The target is an antitoxin Xre/MbcA/ParS-like toxin-binding domain-containing protein, with the sequence: MLAEVLRDHGYTAYRVRLRSLLDIPESATDFEIHTRITQGFPAARLMQLTEAGVVTPLERDQIIPLRTLKSRIERDQPLTVEESDRFFRAAHITAMAEAVFGDREKARRWLSKPKERFSGLTPMQMLTTQQGTAQVEEMLLQIVEGLAL

The starting binder is a 126-residue nanobody (VHH), with the sequence: EVQLVESGGGVVQPGGSLRLSCAASGFTLSRNNMYWYRQAAGIERELIASILFFGGTNYVDSVKGRFTISRDNSENTMYLQMNSLRAEDTGLYYCAKGVPLTFWEYFFRVPGEIVWGQGTLVTVSS

Here is the predicted structure of the unmutated complex.
């Protein structure tokens, strides 16, 4: 019952948040998301999110250094594929955590706190690789499983 | 490969105590949600206790206050301390591990899998 409710509302909240963060339509397929990553997300969008406090300077630096970000904006260039993939992973995990906790502040706190499972790294620090991202996903889904009991 | 081996079952009088063990191999027990189920004759398996990867515990009302789930991370082993045992506690006791879903499996409503042990028999008789 609770797990079913969380799945229904959580998926909607995740897709709405992903649209909010990256301008990805809620109906976008995995291929359409791949295409947007390979085209590159607008550099200005990442700066806007950083200035709004949605993305911290530390999180931004994991995606792209500030000096490089300013250069992309000045030259009206998108983020590279690699930078966009990192940006997507951060947005994806942020949206997922918010859906799991139902509370943006709880999600932010959880994402920023070191975890013993990650040898003292934070969930946000794990996002440098796809393997680390998958471990964060797994931990969030285990939380959802546990709440349903 | 993932394996769960229960032990500690036996015959005990009403009011007695038993401690069940679940030795885990092939995975880190403390990184997973773990469960105890029991099955009385002619009844489906019933979840009775859980210990979540972050340490939270839950119990069904019928065992609350009498049973305690715990784990020893250095031994990769989960325990169920059963006190004040009653005849209705008689049954086959299973430890269980949830199989984590991937992100996509979760949102596409793929049913979760459970890894079961073989079970250990608890008989409460006068």
């Amino acid at each position: 019952m609770l797990a079913e409710v969380l799945r229904d509302h959580g998926y909607t909240a995740y897709r709405v948040r992903l649209r909010s963060l990256l301008d990805i339509p809620e109906s976008a397929t995995d291929f359409e998301i791949h295409t947007r990553i390979t085209q590159g997300f607008p550099a200005a969008r990442l700066m806007q999110l950083t200035e709004a406090g949605v993305v911290t300077p530390l999180e931004r630096d994991q995606i792209i250094p500030l000096r490089t970000l300013k250069s992309r904006i000045e030259r009206d260039q998108p983020l590279t594929v690699e930078e966009s993939d990192r940006f997507f992973r951060a947005a994806h995990i942020t949206a997922m955590a918010e859906a799991v906790f139902g509370d943006r502040e709880k999600a932010r706190r959880w994402l920023s706190k070191p975890k013993e499972r990650f040898s003292g790294l934070t969930p946000m620090q794990m996002l440098t690789t796809q393997q680390g991202t998958a471990q964060v996903e797994e931990m969030l889904l285990q939380i959802v499983e546990g709440l349903a009991l | 490969e993932v394996q769960l081996v229960e032990s500690g079952g036996g015959v005990v009088q009403p009011g007695g105590s038993l401690r069940l063990s679940c030795a885990a191999s092939g995975f880190t027990l403390s990184r997973n949600n773990m469960y105890w189920y029991r099955q009385a004759a002619g009844i489906e398996r019933e979840l009775i206790a859980s210990i979540l990867f972050f340490g939270g515990t839950n119990y069904v009302d019928s065992v609350k206050g009498r049973f305690t789930i715990s784990r020893d991370n250095s031994e990769n082993t989960m325990y169920l301390q059963m006190n004040s045992l009653r005849a209705e506690d008689t049954g086959l006791y299973y430890c269980a591990k949830g199989v984590p879903l991937t992100f996509w499996e979760y949102f596409f409503r793929v049913p979760g899998e459970i890894v079961w042990g073989q079970g250990t028999l608890v008989t409460v008789s006068s």

The site is mostly helical. It comprises target R7, G10, Y11 and Y14 near the N terminus, then D30, H92, M96 and V100, and most of the stretch from E137 to G146, with E116, R117 and L149 in loops. Numbering is sequential along each chain and follows no antibody scheme. All structures and binding outcomes here are computed, with none measured experimentally. Each step modifies the incumbent, the best design so far. The first incumbent is the starting nanobody, which has no reliable predicted placement on the target.

## Step 1: G98K and Y106R

With G98K and Y106R, both in CDR3, the design ranks worse and is discarded. Both substitutions add positive charge, and the second removes an aromatic ring. Neither design is placed with confidence, so contacts cannot explain the difference.

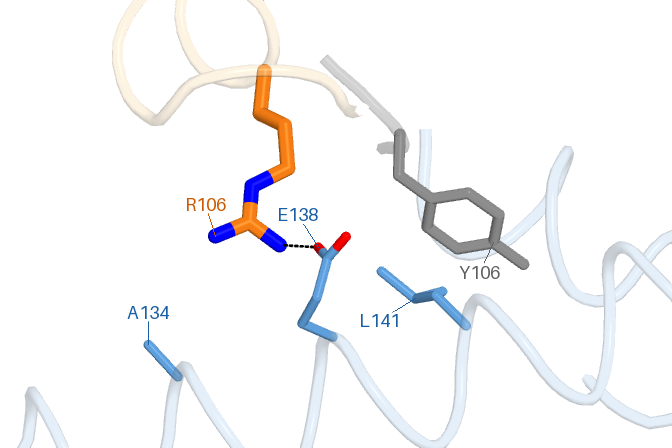
Y106R near target A134, E138 and L141, with the old binder laid onto the new pose, the old side chain in gray, the new one in orange and target residues in blue. The close-ups each come from a single predicted structure, whose polar contacts are dashed; the text counts only contacts that most of the models share.

## Step 2: R31Y and L101I

Combining R31Y in CDR1 with L101I in CDR3 gives higher predicted affinity, and this design becomes the incumbent. A defined pose emerges, in which the backbone of binder Y31 hydrogen-bonds to target R117 and Q142 while the residue rests against R117. Binder I101 makes no consistent contact. Replacing a positive charge beside an arginine with an aromatic ring plausibly helps, although this step does not separate the two substitutions.

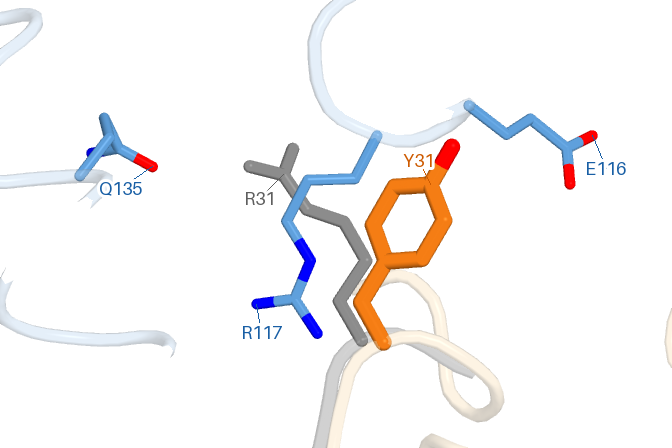
R31Y with target E116, R117 and Q135.

## Step 3: R109G

R109G in CDR3 leaves the ranking essentially unchanged, and the incumbent stays. Neither the arginine nor the glycine engages the target steadily in this background, which fits the neutral result.

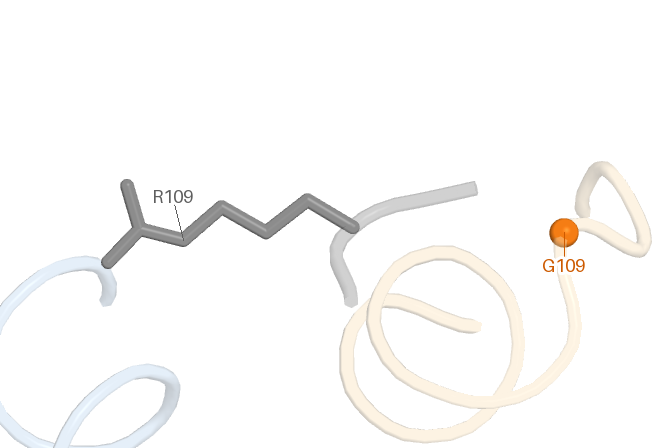
R109G with the old binder laid onto the new pose and no target residue near enough to draw.

## Step 4: Y35P

The CDR1 substitution Y35P comes out about level and is not adopted. Binder Y35 hydrogen-bonds to target E145 and lies against E145 and L149, whereas proline keeps none of these contacts. The pose shifts, however, and binder Y106 gains a hydrogen bond to target R7, which may offset the loss.

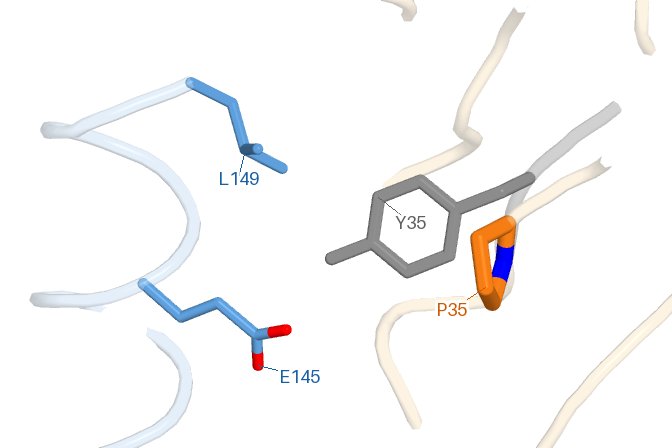
Y35P with target E145 and L149.

## Step 5: G98L and I114Y

The design carrying G98L and I114Y in CDR3 is predicted to bind more tightly, and both are carried forward. Binder G98 only grazes target E145, while leucine has the reach to pack against it. Position 114 has no stable target contact before or after. Elsewhere, binder N33 gains packing on target E145, and binder W104 on target D30. Filling space beside E145 is a reasonable explanation, but an indirect contribution from I114Y cannot be excluded.

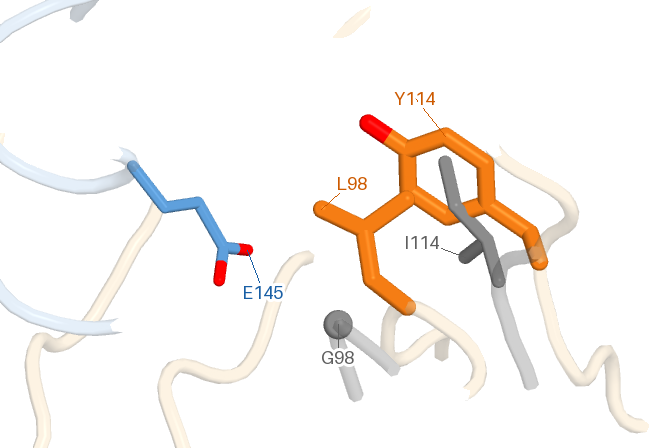
G98L and I114Y, with target E145.

## Step 6: N33S

N33S in CDR1 ranks far worse, so asparagine stays. Binder N33 hydrogen-bonds to the backbone of target Q142 and to E145, against which it also packs. With serine, the nanobody has no dependable pose. The shorter hydroxyl side chain probably cannot bridge both partners as the amide does.

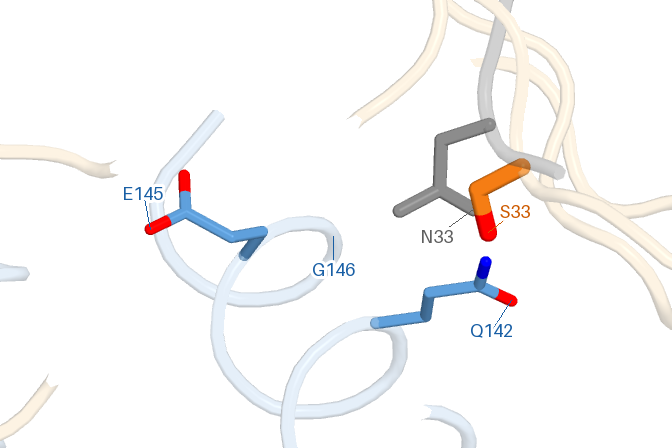
N33S with target Q142, E145 and G146.

## Step 7: N33P

With N33P, predicted affinity is much lower, and the variant is dropped. The bonds to target Q142 and E145 again give way to an uncertain placement. Proline has no hydrogen-bond donor and restricts the backbone. Together with serine, it suggests that this position depends on the length and polar groups of asparagine.

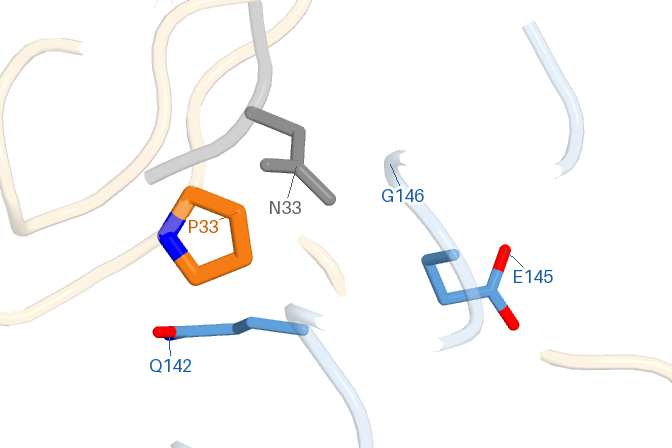
N33P beside target Q142, E145 and G146.

## Step 8: F53E

F53E in CDR2 falls far behind in the prediction and is rejected. Binder F53 sits on target M139, Q142 and I143, a largely nonpolar patch of helix, and the glutamate variant cannot be placed reliably. A carboxylate is costly to remove from water and is probably a poor replacement for the ring on this surface.

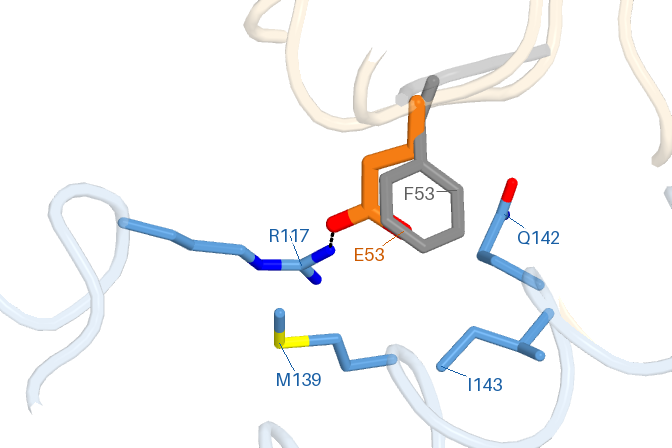
F53E with target R117, M139, Q142 and I143.

## Step 9: Y31S

The Y31S variant is markedly inferior by the score, and tyrosine is retained. Serine preserves the backbone hydrogen bonds to target R117 and Q142 but loses the packing against R117. This single substitution indicates that the side chain matters in its own right, perhaps because an aromatic ring offers arginine a broad surface and a cation–π interaction.

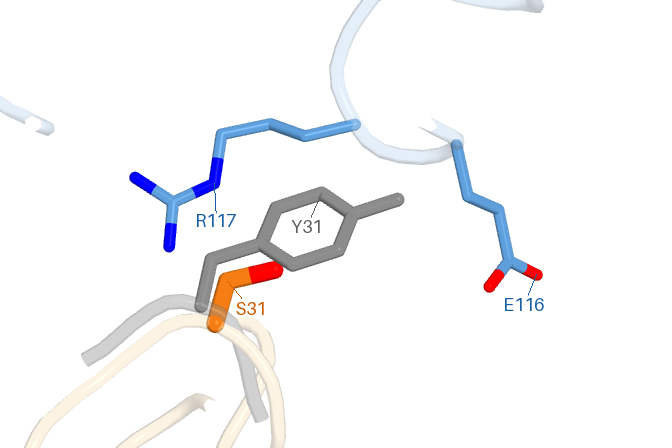
Y31S with target E116 and R117.

## Step 10: Y35A and N58I

Together, Y35A in CDR1 and N58I in CDR2 rank far worse, and neither is kept. In the incumbent, Y35 bonds to target E145 and packs against E145 and L149, while N58 only brushes L149. The variant has no trustworthy pose. Loss of the tyrosine is a tempting explanation, but proline was tolerated there in an earlier background, so the cause could be alanine specifically, the changed background or N58I.

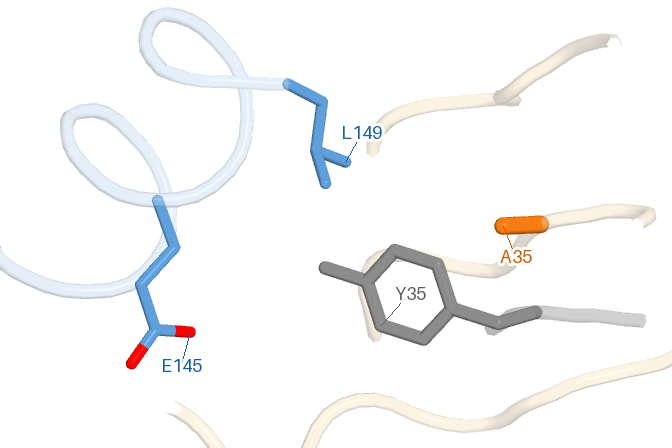
Y35A with target E145 and L149.

## Step 11: F53W

The F53W design is predicted to bind much more weakly and is set aside. Tryptophan preserves aromatic character, yet the pose that seats phenylalanine on target M139, Q142 and I143 is no longer found with confidence. As both a charged residue and a larger ring fare poorly, this patch appears to select for size and shape as well as hydrophobicity.

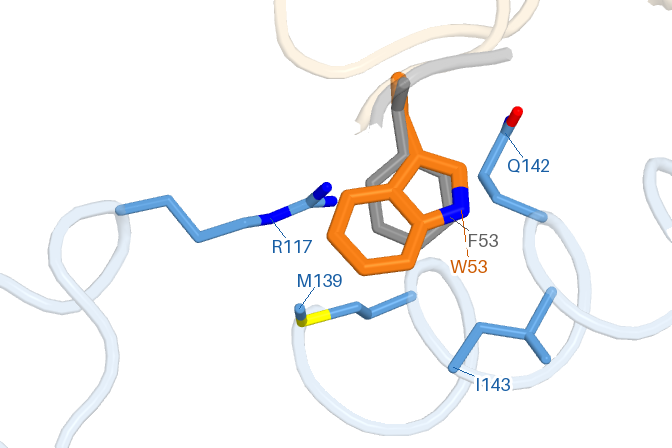
F53W with target R117, M139, Q142 and I143.

## Step 12: Y31R and T102G

The reversion Y31R, paired with T102G in CDR3, comes out behind, leaving the incumbent in place. Binder R31 retains the backbone bonds and packs against target R117, but brings two positive charges together. Position 102 makes only marginal contact with target L141 either way, and binder F108 gains packing on target Y11. Repulsion may account for the decline, as may added loop flexibility from glycine.

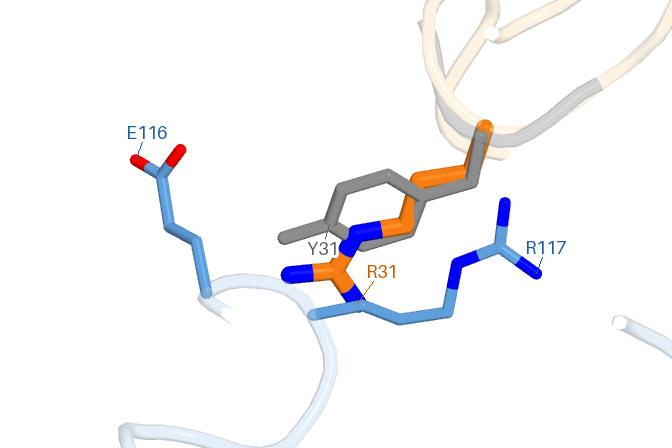
Y31R with target E116 and R117.

## Step 13: F107Y

F107Y in CDR3 ranks better and enters the incumbent. Phenylalanine lies against target G10 and Y11, whereas tyrosine lies against R7 and Y11. No hydrogen bond appears for the added hydroxyl, so the gain may reflect a better seating of the more polar ring beside the arginine.

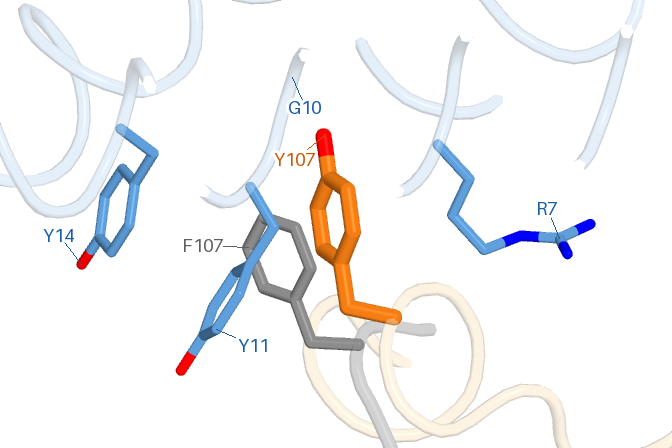
F107Y with target R7, G10, Y11 and Y14.

## Step 14: Y31D and Y106F

With Y31D and Y106F, predicted affinity is lower, and both are discarded. Binder D31 keeps the backbone bonds and packing and adds a salt bridge to target R117. Binder F106 still packs against target R7, L141 and V144, and its backbone now bonds to R7. Binder Y107 gains contact with target G10, while binder R109 no longer sits against target R7. These mostly favorable-looking changes do not explain the result, and neither substitution can be singled out. A new salt bridge evidently does not guarantee a better design.

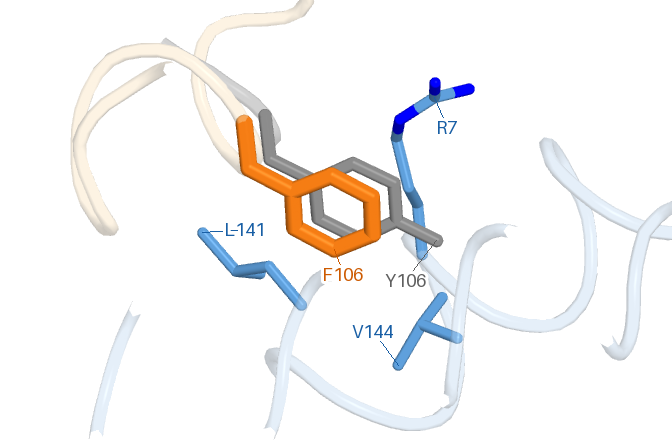
Y106F with target R7, L141 and V144.

## Step 15: R109G

Applied to the present incumbent, R109G is superior by the score and is adopted. Binder R109 here forms a salt bridge with target D8 but also presses against the like-charged R7. Glycine gives up the bridge and scarcely meets R7, so relief of repulsion or crowding probably outweighs the loss. In step 3, the arginine had no steady contact, which may be why removing it made no difference.

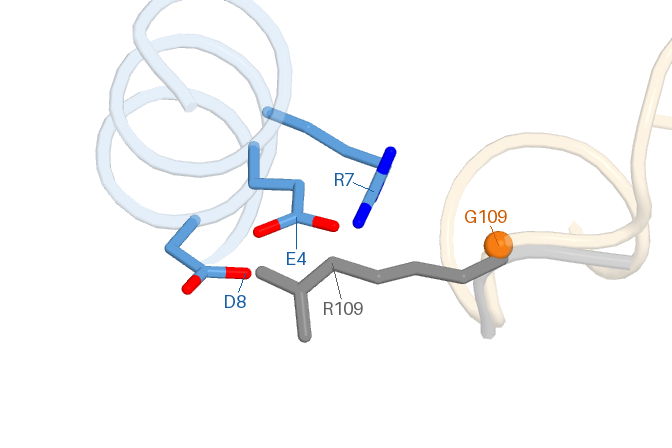
R109G with target E4, R7 and D8.

## Step 16: L52Y

L52Y in CDR2 ranks far worse, and leucine remains. Binder L52 rests on target G146. Tyrosine keeps that contact and extends to L149, while binder W104 gains packing on target Y14. The added contacts do not account for the drop, though the rigid ring may fit this close approach less comfortably.

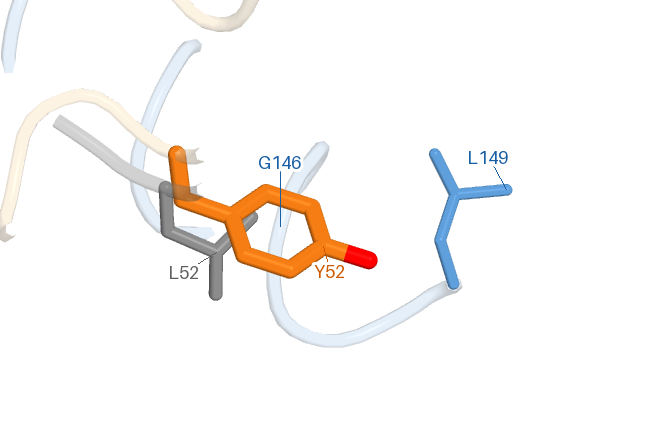
L52Y with target G146 and L149.

## Step 17: I101L

I101L, which restores the starting residue, comes out ahead in the prediction and is kept. Both isomers touch target L141 only lightly, so the contacts offer no explanation. The result suggests that the gain in step 2 came from R31Y, although the background has since changed.

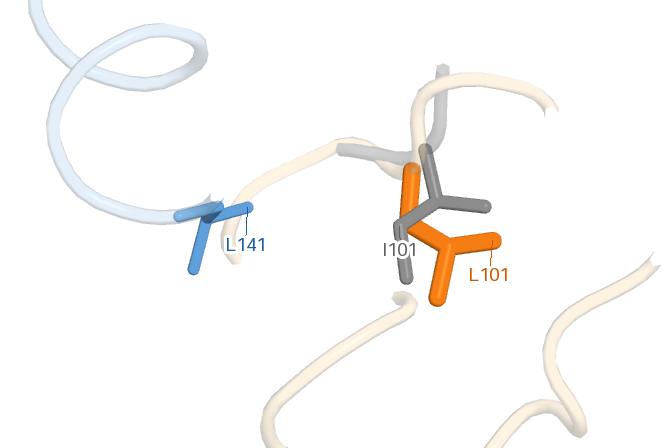
I101L with target L141.

## Final design and site preferences

The best design overall is the product of step 17: EVQLVESGGGVVQPGGSLRLSCAASGFTLSYNNMYWYRQAAGIERELIASILFFGGTNYVDSVKGRFTISRDNSENTMYLQMNSLRAEDTGLYYCAKLVPLTFWEYYFGVPGEYVWGQGTLVTVSS

It differs from the start by R31Y, G98L, F107Y, R109G and I114Y, ranks far better, and has a confidently predicted interface.

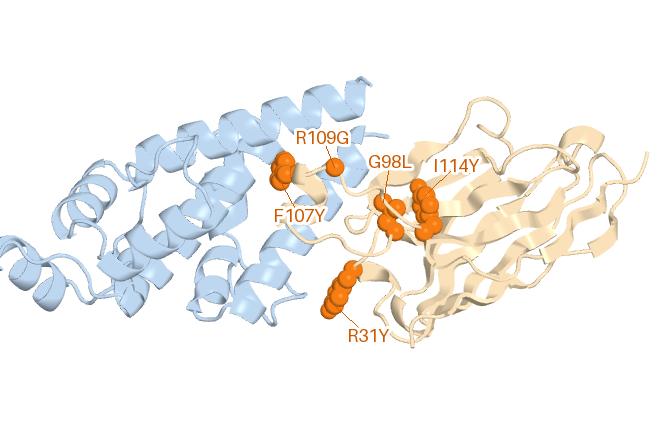
The whole final complex, with the target in pale blue, the binder in pale orange and the side chains that differ from the start as orange spheres.

The predictions favor a binder that holds the target's C-terminal helix through hydrogen bonds and closely fitted nonpolar side chains. The clearest preferences in the binder are tyrosine at 31 against target R117, asparagine at 33 bridging target Q142 and E145, phenylalanine at 53 on target M139, Q142 and I143, and leucine at 52 over target G146. Binder N32 also bonds to target Q142, and binder Y35 and L98 flank target E145, although the need for each is less certain.

CDR3 supplies a largely aromatic surface. Binder F103 contacts target Y11, Y14, H92, M96 and E137, and binder W104, Y107 and F108 also gather on target Y11. Binder Y106 spans target R7, L141 and V144, while binder P100 rests on target E138. Within this loop, single substitutions support only leucine at 101, tyrosine at 107 and glycine at 109.

The predictions disfavor serine at binder position 31, serine or proline at 33, glutamate or tryptophan at 53, and tyrosine at 52. They also suggest keeping positive charge away from target R7 and R117, and choosing side chains for fit, since extra contacts or a salt bridge alone do not ensure higher predicted affinity.